Building a nanobody against HapK

The target is HapK, a REDY-like protein from Atribacterota, and the sequence used may be just one domain of it. The site is a largely helical surface with adjoining loops and a strand.

Target sequence: MKQMQVIINLFNLKPGADAEEFKKWSKKVDQRTAPSQKGVYSLKVVELKKNDKGVNYQFAEIIKVLSNEAWEEALKTDEMIEVVKQWGKWGDSSSLVSWYGDLF

Starting nanobody: QVQLVESGGGLVQPGGSLRLSCAASGFIIIYATMGWYRQAPGKQRELVARFSTGDPTEYADSVKGRFTISGDNAKNTVYLQMNSLKPEDTAVYYCNAKPLFPLFSFSKEDYWGQGTQVTVSS

Predicted complex (target, then binder):
């Protein structure tokens, strides 16, 4: 069995966006829908606390997947397309930075 | 490999209309910032219209009310409907894409089409 992979997304919300509304939606919709997809084991979102150095992001999204390819296939489903559209209500897509890598 | 192929340019009289198309491959347009830019001879390339999932569509002031950007997810194609064309709209129009996820790109640079010429003249 190959090791799992992790997608890491960092992002901010749009200026003036309701962060509490976003967090409620994220727990009820995003974090439940993504793990229902084939090859997606979990999606968790971390509210990042400010520190004294470096670039600041409001949120980190951590997605455990079978592979990056499985995540790409999940993103093509009608369910995930809808979730990403809803995320766009609050999320600043221009701020999004994404990685993936091997879990060891 | 990401490709953007523009079409629909041409010669049109003032007041006329054109519809530009940008067929995308190598990524899904809903997961990208898609845009149209234009460059007239001797001028800098300028934004015409841009949209991302969940963001308001952005238009240059000079084209608001006359141009409409739209997408067809099934055809993976972005359109620019250009109405009430003016001589000032004469330019090469470029499709631009910035994929939101590295899944579809190894480069952090934007992707550009080859451009399509639009000429508005009597």
């Amino acid at each position: 069995m190959k090791q799992m992979q992790v997608i890491i997304n960092l992002f901010n919300l749009k200026p003036g966006a309701d962060a509490e509304e976003f967090k409620k939606w994220s727990k009820k919709v995003d974090q439940r829908t993504a793990p229902s997809q084939k090859g997606v084991y979990s999606l968790k979102v971390v509210e990042l606390k400010k520190n004294d150095k470096g670039v600041n992001y409001q949120f980190a999204e951590i997605i455990k997947v079978l592979s990056n390819e499985a995540w790409e296939e999940a993103l093509k489903t009608d369910e995930m397309i809808e979730v990403v559209k809803q995320w766009g209500k609050w999320g600043d897509s221009s701020s999004l930075v994404s990685w993936y890598g091997d879990l060891f | 490999q990401v490709q953007l192929v523009e079409s629909g340019g041409g010669l049109v009289q003032p007041g006329g209309s054109l519809r530009l198309s940008c067929a995308a491959s190598g990524f899904i347009i809903i997961y990208a910032t898609m845009g149209w830019y234009r460059q007239a001879p001797g001028k800098q390339r300028e934004l015409v219209a841009r949209f991302s999932t969940g963001d308001p569509t952005e238009y240059a002031d000079s084209v608001k009310g006359r141009f409409t950007i739209s997408g067809d997810n099934a055809k993976n194609t972005v359109y620019l409907q250009m109405n009430s064309l003016k001589p000032e709209d004469t330019a090469v129009y470029y499709c631009n894409a910035k994929p939101l996820f590295p899944l579809f790109s190894f480069s952090k640079e934007d992707y550009w089409g080859q451009g399509t010429q639009v000429t508005v003249s009597s």

Both chains are numbered sequentially, without an antibody scheme, and CDR1, CDR2 and CDR3 are the binder's recognition loops. All structures and outcomes here are computed, and none has been tested in the laboratory. Each mutant is made from and compared with the parent, the best design up to that point. The starting nanobody has no reliably predicted position on the target.

What happens with proline in place of Phe104, in the binder's CDR3? The model finds this mutant far more likely to bind, and it becomes the parent. The nanobody now settles into a defined position, with Pro104 against the target's helical residues Asn68, Glu69 and Glu72. Proline's compact ring restricts the backbone, and may hold the loop in a shape that suits this helix.

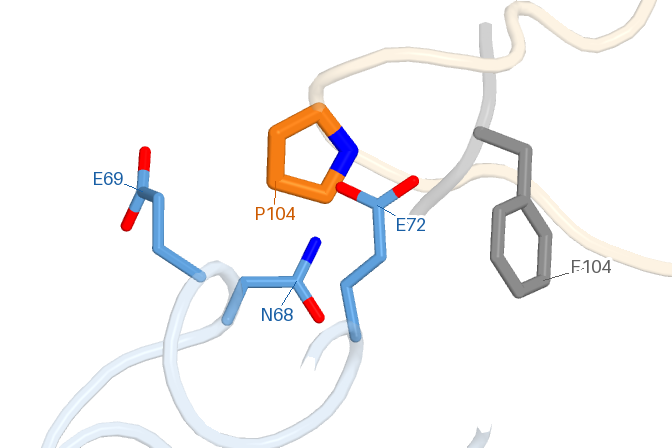
Proline in place of Phe104 near the target's Asn68, Glu69 and Glu72, with the old binder overlaid on the new pose, the old side chain gray, the new one orange and target residues blue. Only one of the repeated predictions is pictured each time, with dashes for its possible hydrogen bonds; the description keeps to bonds found in a majority of the models.

How does asparagine in place of Ser52, in CDR2, fare? It is less likely to bind, by the model, and the parent stays. Both side chains only graze the target's Ser93, so the contacts leave the decline unexplained.

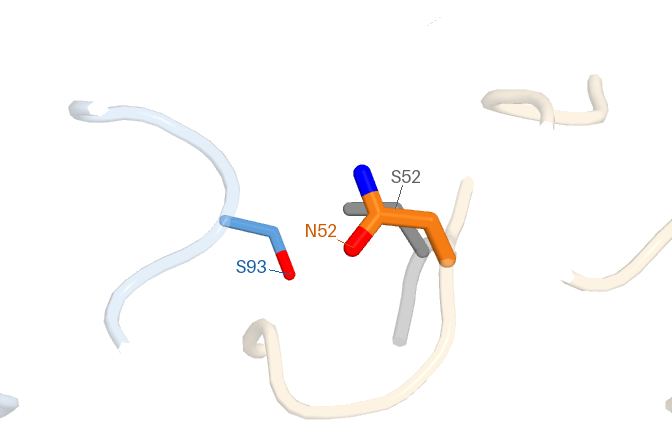
Asparagine in place of Ser52, beside the target's Ser93.

What about phenylalanine in place of Tyr31, in CDR1, together with leucine in place of Gly54, in CDR2? Predicted binding becomes far less likely, and the pair is dropped. In the parent, Tyr31 lies against the target's Leu75 and Val84 and hydrogen-bonds to the Leu75 backbone, while the backbone of Gly54 bonds to the target's Lys14. The mutant has no dependable placement. Phenylalanine lacks tyrosine's hydroxyl and leucine may crowd the loop, so either swap could be responsible.

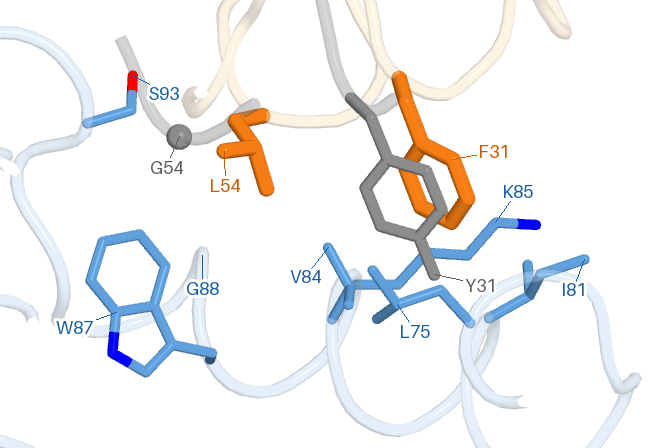
Phenylalanine in place of Tyr31 and leucine in place of Gly54, with target residues including Leu75, Val84 and Ser93.

Suppose the binder takes serine in place of Gly54 and, in CDR3, glutamate in place of Phe101? This mutant is far less likely to bind, by the model, and is discarded. Phe101 had rested against the target's Leu75 and Leu96, and now the docking is uncertain. A charged carboxylate is a poor partner for two leucines, though the loss of glycine's flexibility could also contribute.

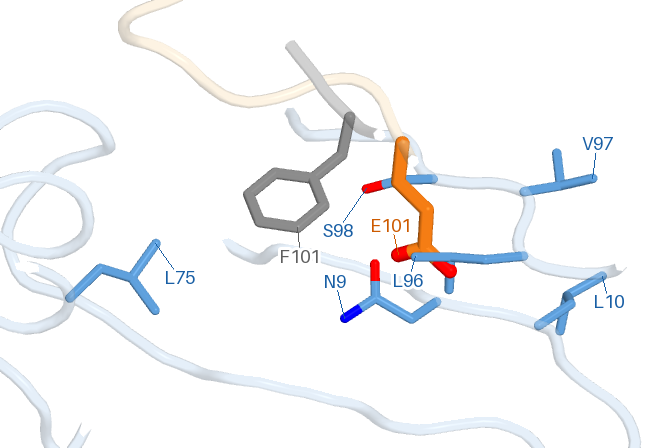
Glutamate in place of Phe101, overlaid on the parent's pose near the target's Leu75, Leu96 and Ser98.

What follows from glutamine in place of Ile30, in CDR1, with asparagine in place of Pro104? The model makes binding far less likely, so neither is kept. Ile30 had covered the target's Ile81 and Val84, and Pro104 had met Asn68, Glu69 and Glu72. With polar amides at both positions, no trustworthy arrangement emerges. Lost hydrophobic contact and a looser CDR3 are both plausible causes.

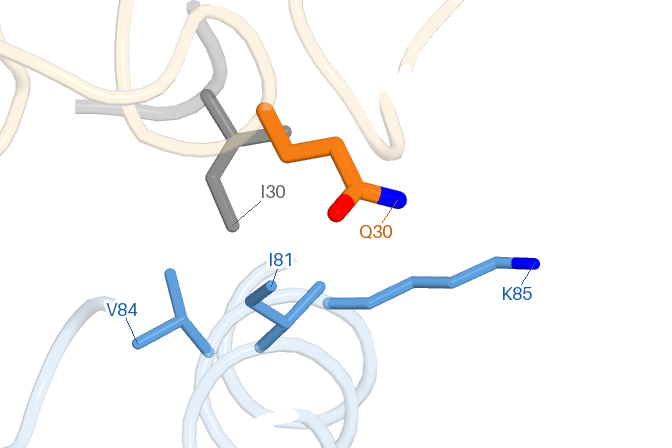
Glutamine in place of Ile30, near the target's Ile81, Val84 and Lys85.

How about leucine in place of Asp55, in CDR2, with arginine in place of Pro104? Together they leave the binder far less likely to bind in the model, and the parent stands. Asp55 sits close to the target's like-charged Asp92, but it also hydrogen-bonds to the backbone of Ser93 and Ser94, which a leucine side chain cannot do. Arginine might seem a match for the target's Glu69 and Glu72, yet it gives up the proline ring. The mutant cannot be placed reliably, and the two effects cannot be separated.

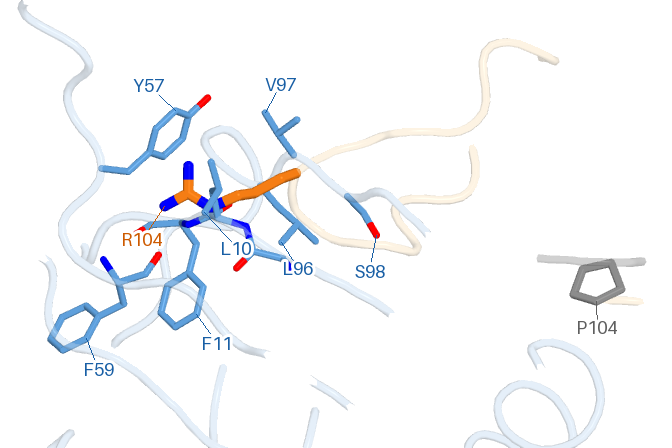
Arginine in place of Pro104, overlaid on the parent's pose, with target residues including Phe11, Tyr57 and Leu96.

What does the model make of alanine in place of Gly54 and alanine in place of Ser105, in CDR3? It rates the pair far less likely to bind, and both are set aside. Ala54 merely brushes the target's Lys14 and Ser93, without glycine's bond to Lys14. Ala105 keeps a backbone hydrogen bond to the target's Glu72 but loses the one from serine's hydroxyl. The binder's Pro104 also leaves Glu69, while its Pro102 reaches the target's Ser98 and Tyr100. Either swap may drive the loss.

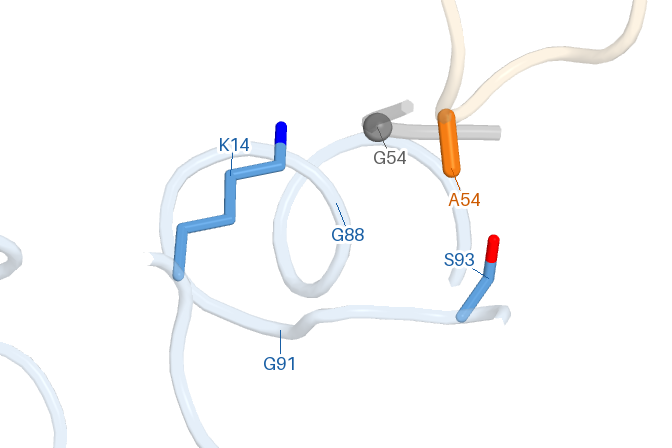
Alanine in place of Gly54, near the target's Lys14, Gly88, Gly91 and Ser93.

What comes of histidine in place of Ile28, in CDR1, and serine in place of Pro102, in CDR3? By the model this mutant is more likely to bind, and it takes over as parent. Ile28 touched the target's Lys76 and Ile81, whereas His28 keeps only Ile81. Pro102 skimmed the target's Asn68 and Ser98, and Ser102 makes no lasting contact. The binder's Tyr31 now reaches Ile81 too, which hints at better seating of CDR1, but neither swap can be credited alone.

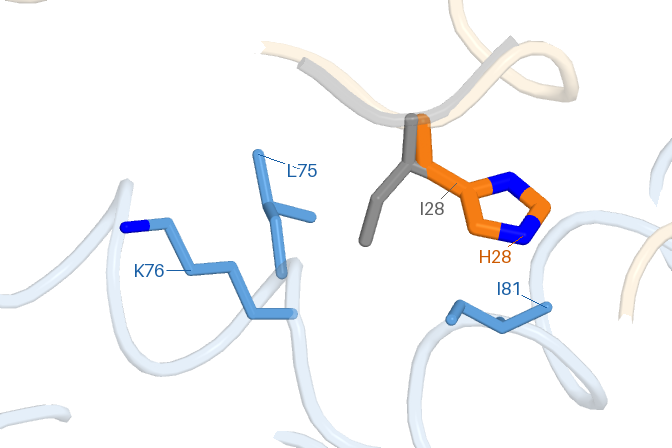
Histidine in place of Ile28, near the target's Leu75, Lys76 and Ile81.

What is the effect of proline in place of Leu103, in CDR3? Binding is predicted to be far less likely, and the leucine stays. Leu103 lay against the target's Glu72, but Pro103 meets the target's Tyr100 instead. The binder's Pro104 follows it there, abandoning Asn68, Glu69 and Glu72. Two consecutive prolines appear to steer the loop off the helix.

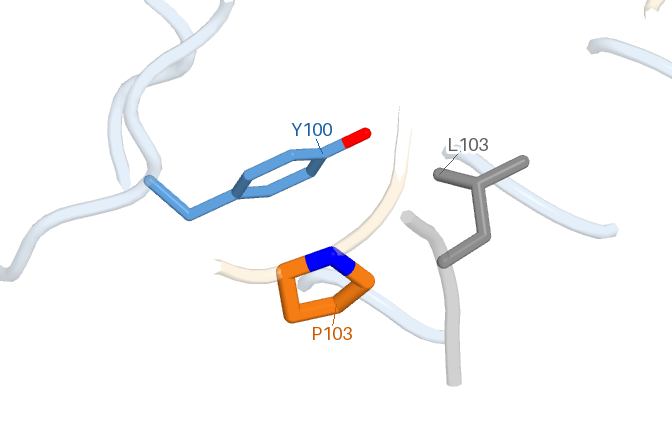
Proline in place of Leu103 near the target's Tyr100, with the old binder overlaid on the new pose.

And valine in place of Ile30? The mutant is about as likely to bind, by the model, so the parent is retained. Both residues touch the target's Ile81, Val84 and Lys85. Valine is one carbon smaller but similarly branched and hydrophobic, which seems sufficient for this patch.

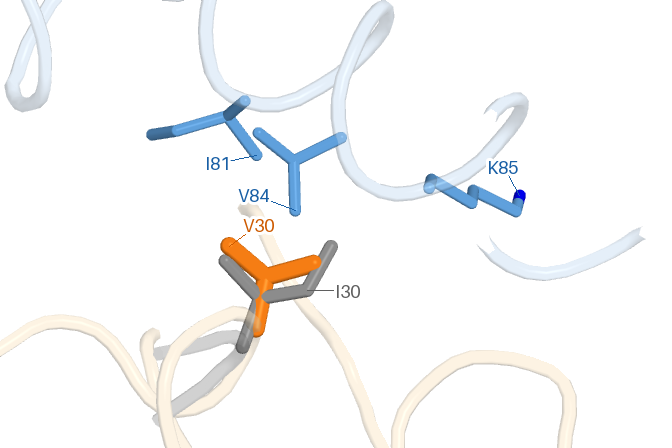
Valine in place of Ile30, beside the target's Ile81, Val84 and Lys85.

How does leucine in place of Pro104 turn out? The model judges it far less likely to bind, and proline remains. Leucine keeps the contacts with the target's Asn68, Glu69 and Glu72, even adding Tyr100 and a backbone bond to Glu72. However, the binder's Ser105 loses its side-chain bond to Glu72. Proline's value probably lies in shaping the loop, which extra contact does not make up for.

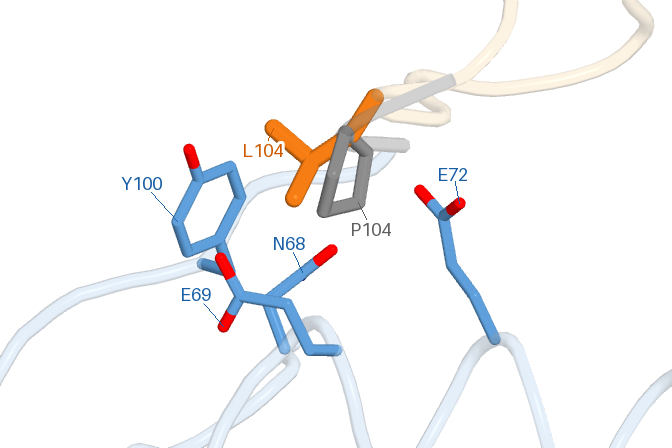
Leucine in place of Pro104, with the target's Asn68, Glu69, Glu72 and Tyr100.

What happens with leucine in place of Phe101? This swap makes the nanobody less likely to bind, by the model, and is not kept. Phenylalanine spans the target's Leu75 and Leu96, while leucine reaches only Leu96. The position seems to need size as well as hydrophobicity.

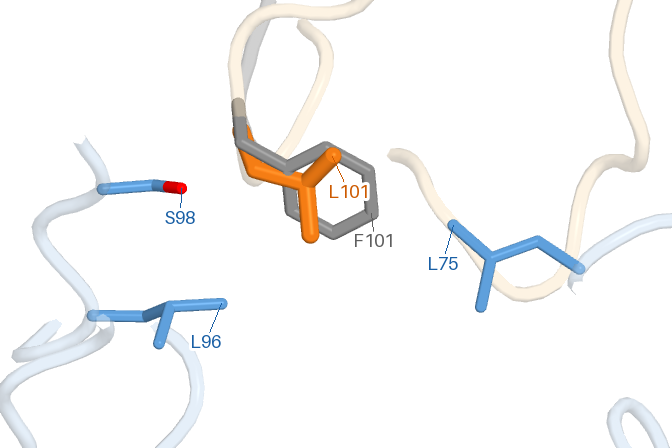
Leucine in place of Phe101, near the target's Leu75, Leu96 and Ser98.

What about tryptophan in place of Tyr31? The prediction is a mutant far less likely to bind, so tyrosine stays. Trp31 touches the target's Leu75 and Lys76, giving up Ile81, Val84 and the hydrogen bond to the Leu75 backbone. The whole binder shifts: its Ile30 leaves the target's Lys85, its Thr53 trades a backbone bond to Ser93 for contact with Lys85, and CDR3 meets the target's Tyr100. The larger ring probably cannot reproduce tyrosine's fit or the bond made by its hydroxyl.

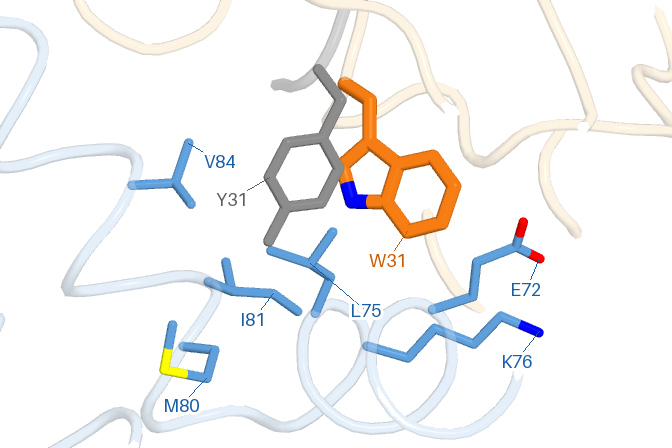
Tryptophan in place of Tyr31, with target residues including Leu75, Lys76, Ile81 and Val84.

How does isoleucine in place of Thr53, in CDR2, compare? The model finds it more likely to bind, making it the new parent. Isoleucine preserves the backbone hydrogen bond to the target's Ser93 and adds contact with Lys85 and Gly88. Its longer hydrocarbon side chain plausibly suits lysine's aliphatic stem and the space left by glycine. The gain comes even though the binder's Gly54 loses its bond to the target's Lys14.

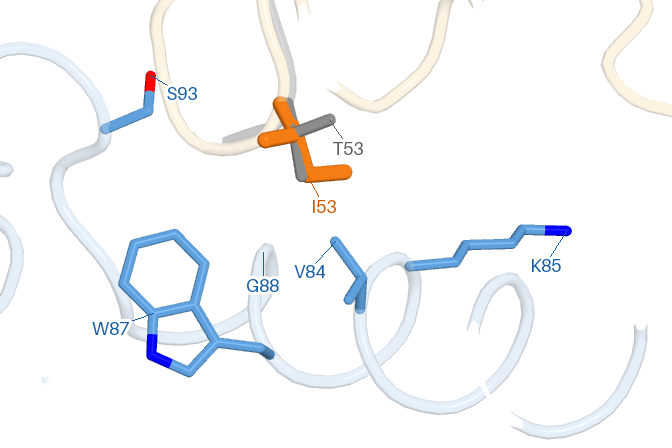
Isoleucine in place of Thr53, with target residues including Lys85, Gly88 and Ser93.

What does proline in place of Ser105 do? It renders the binder far less likely to bind, by the model, and is rejected. Serine bonds to the target's Glu72 through both backbone and side chain. Proline, with neither an amide hydrogen nor a hydroxyl, only leans against it. The binder's Leu103 moves from Glu72 to the target's Ile7, Ser98 and Trp99, and its Asp55 loses the bonds to the backbone of Ser93 and Ser94. This suggests that Ser105 helps anchor the wider interface.

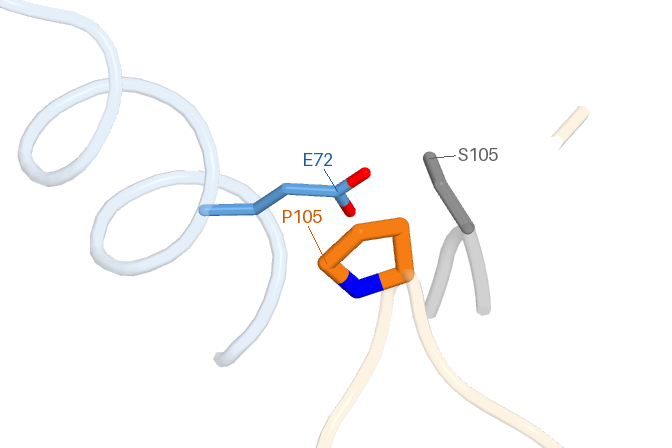
Proline in place of Ser105, beside the target's Glu72.

What of valine in place of Ser52? The modelled likelihood of binding is essentially unchanged, and the parent is kept. In this parent Ser52 hydrogen-bonds to the target's Ser93, whereas valine simply rests against it. The binder's Asp55 loses its bonds to Ser93 and Ser94, while its Gly54 regains the bond to the target's Lys14. These changes may roughly cancel.

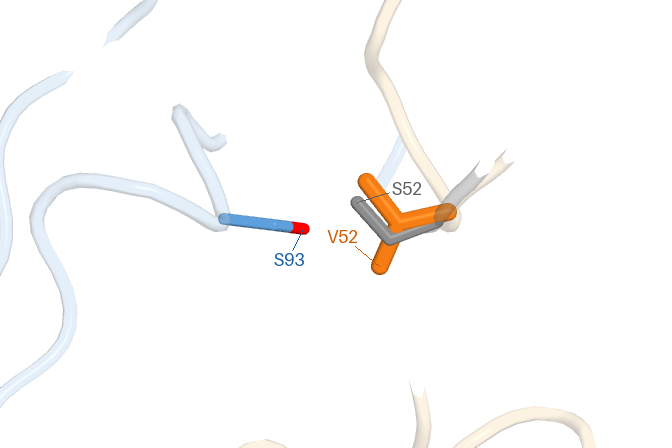
Valine in place of Ser52, beside the target's Ser93.

And threonine in place of Ser52? By the model it is less likely to bind, so serine stays. Despite its hydroxyl, threonine makes only glancing contact with the target's Ser93. The binder's Asp55 again loses its bonds to the backbone of Ser93 and Ser94, and its Gly54 regains Lys14. Since similarly shaped valine is tolerated, bulk is not the explanation. Threonine, like asparagine earlier, may fall short because it neither bonds to Ser93 nor sits snugly against it.

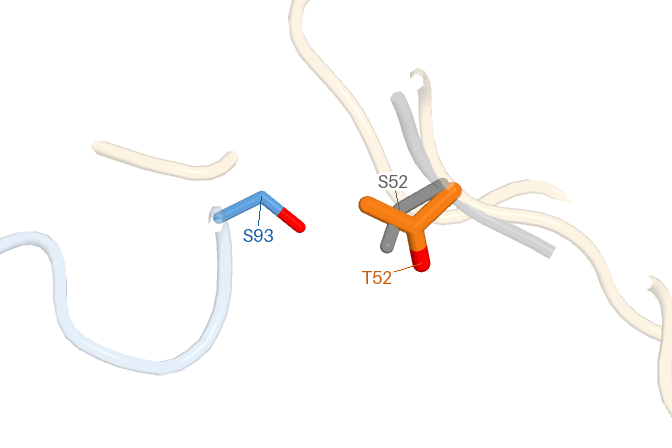
Threonine in place of Ser52, beside the target's Ser93.

The best design overall carries histidine in place of Ile28, isoleucine in place of Thr53, serine in place of Pro102 and proline in place of Phe104. By the model it is far more likely to bind than the starting nanobody, and its interface is confidently predicted.

Final nanobody: QVQLVESGGGLVQPGGSLRLSCAASGFHIIYATMGWYRQAPGKQRELVARFSIGDPTEYADSVKGRFTISGDNAKNTVYLQMNSLKPEDTAVYYCNAKPLFSLPSFSKEDYWGQGTQVTVSS

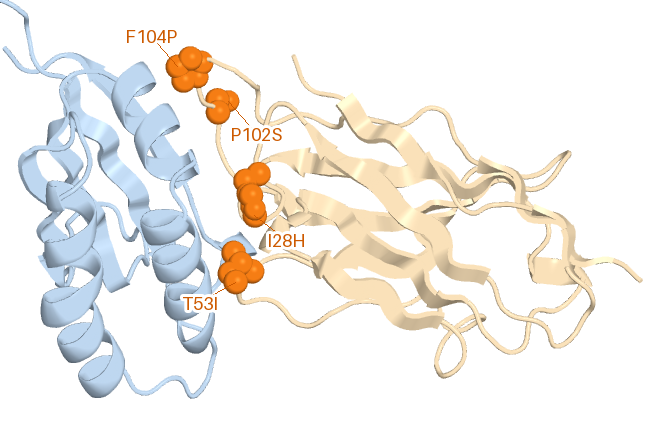
The final complex, with the target pale blue, the binder pale orange and the side chains that differ from the start as orange spheres.

The predictions favor a binder that covers HapK's hydrophobic residues and places hydrogen bonds around them. In CDR1, that means isoleucine or valine at 30 against the target's Ile81, Val84 and Lys85, and tyrosine at 31 bonding to the Leu75 backbone. His28 is supported only in combination with CDR3's Ser102. In CDR2, the model prefers hydrophobic isoleucine at 53 against the target's Lys85 and Gly88, and serine or valine at 52 beside Ser93. Gly54 and Asp55 are best retained, although they were changed only in double mutants. In CDR3, it favors a large aromatic at 101 to span the target's Leu75 and Leu96, then Leu103, a rigid Pro104 and a hydrogen-bonding Ser105 gathered around the target's Glu72.

The predictions argue against tryptophan at binder position 31, asparagine or threonine at 52, leucine at 101, proline at 103 or 105, and replacing Pro104. They also caution against chasing contacts with the target's Tyr100, which appear only in mutants that the model finds far less likely to bind.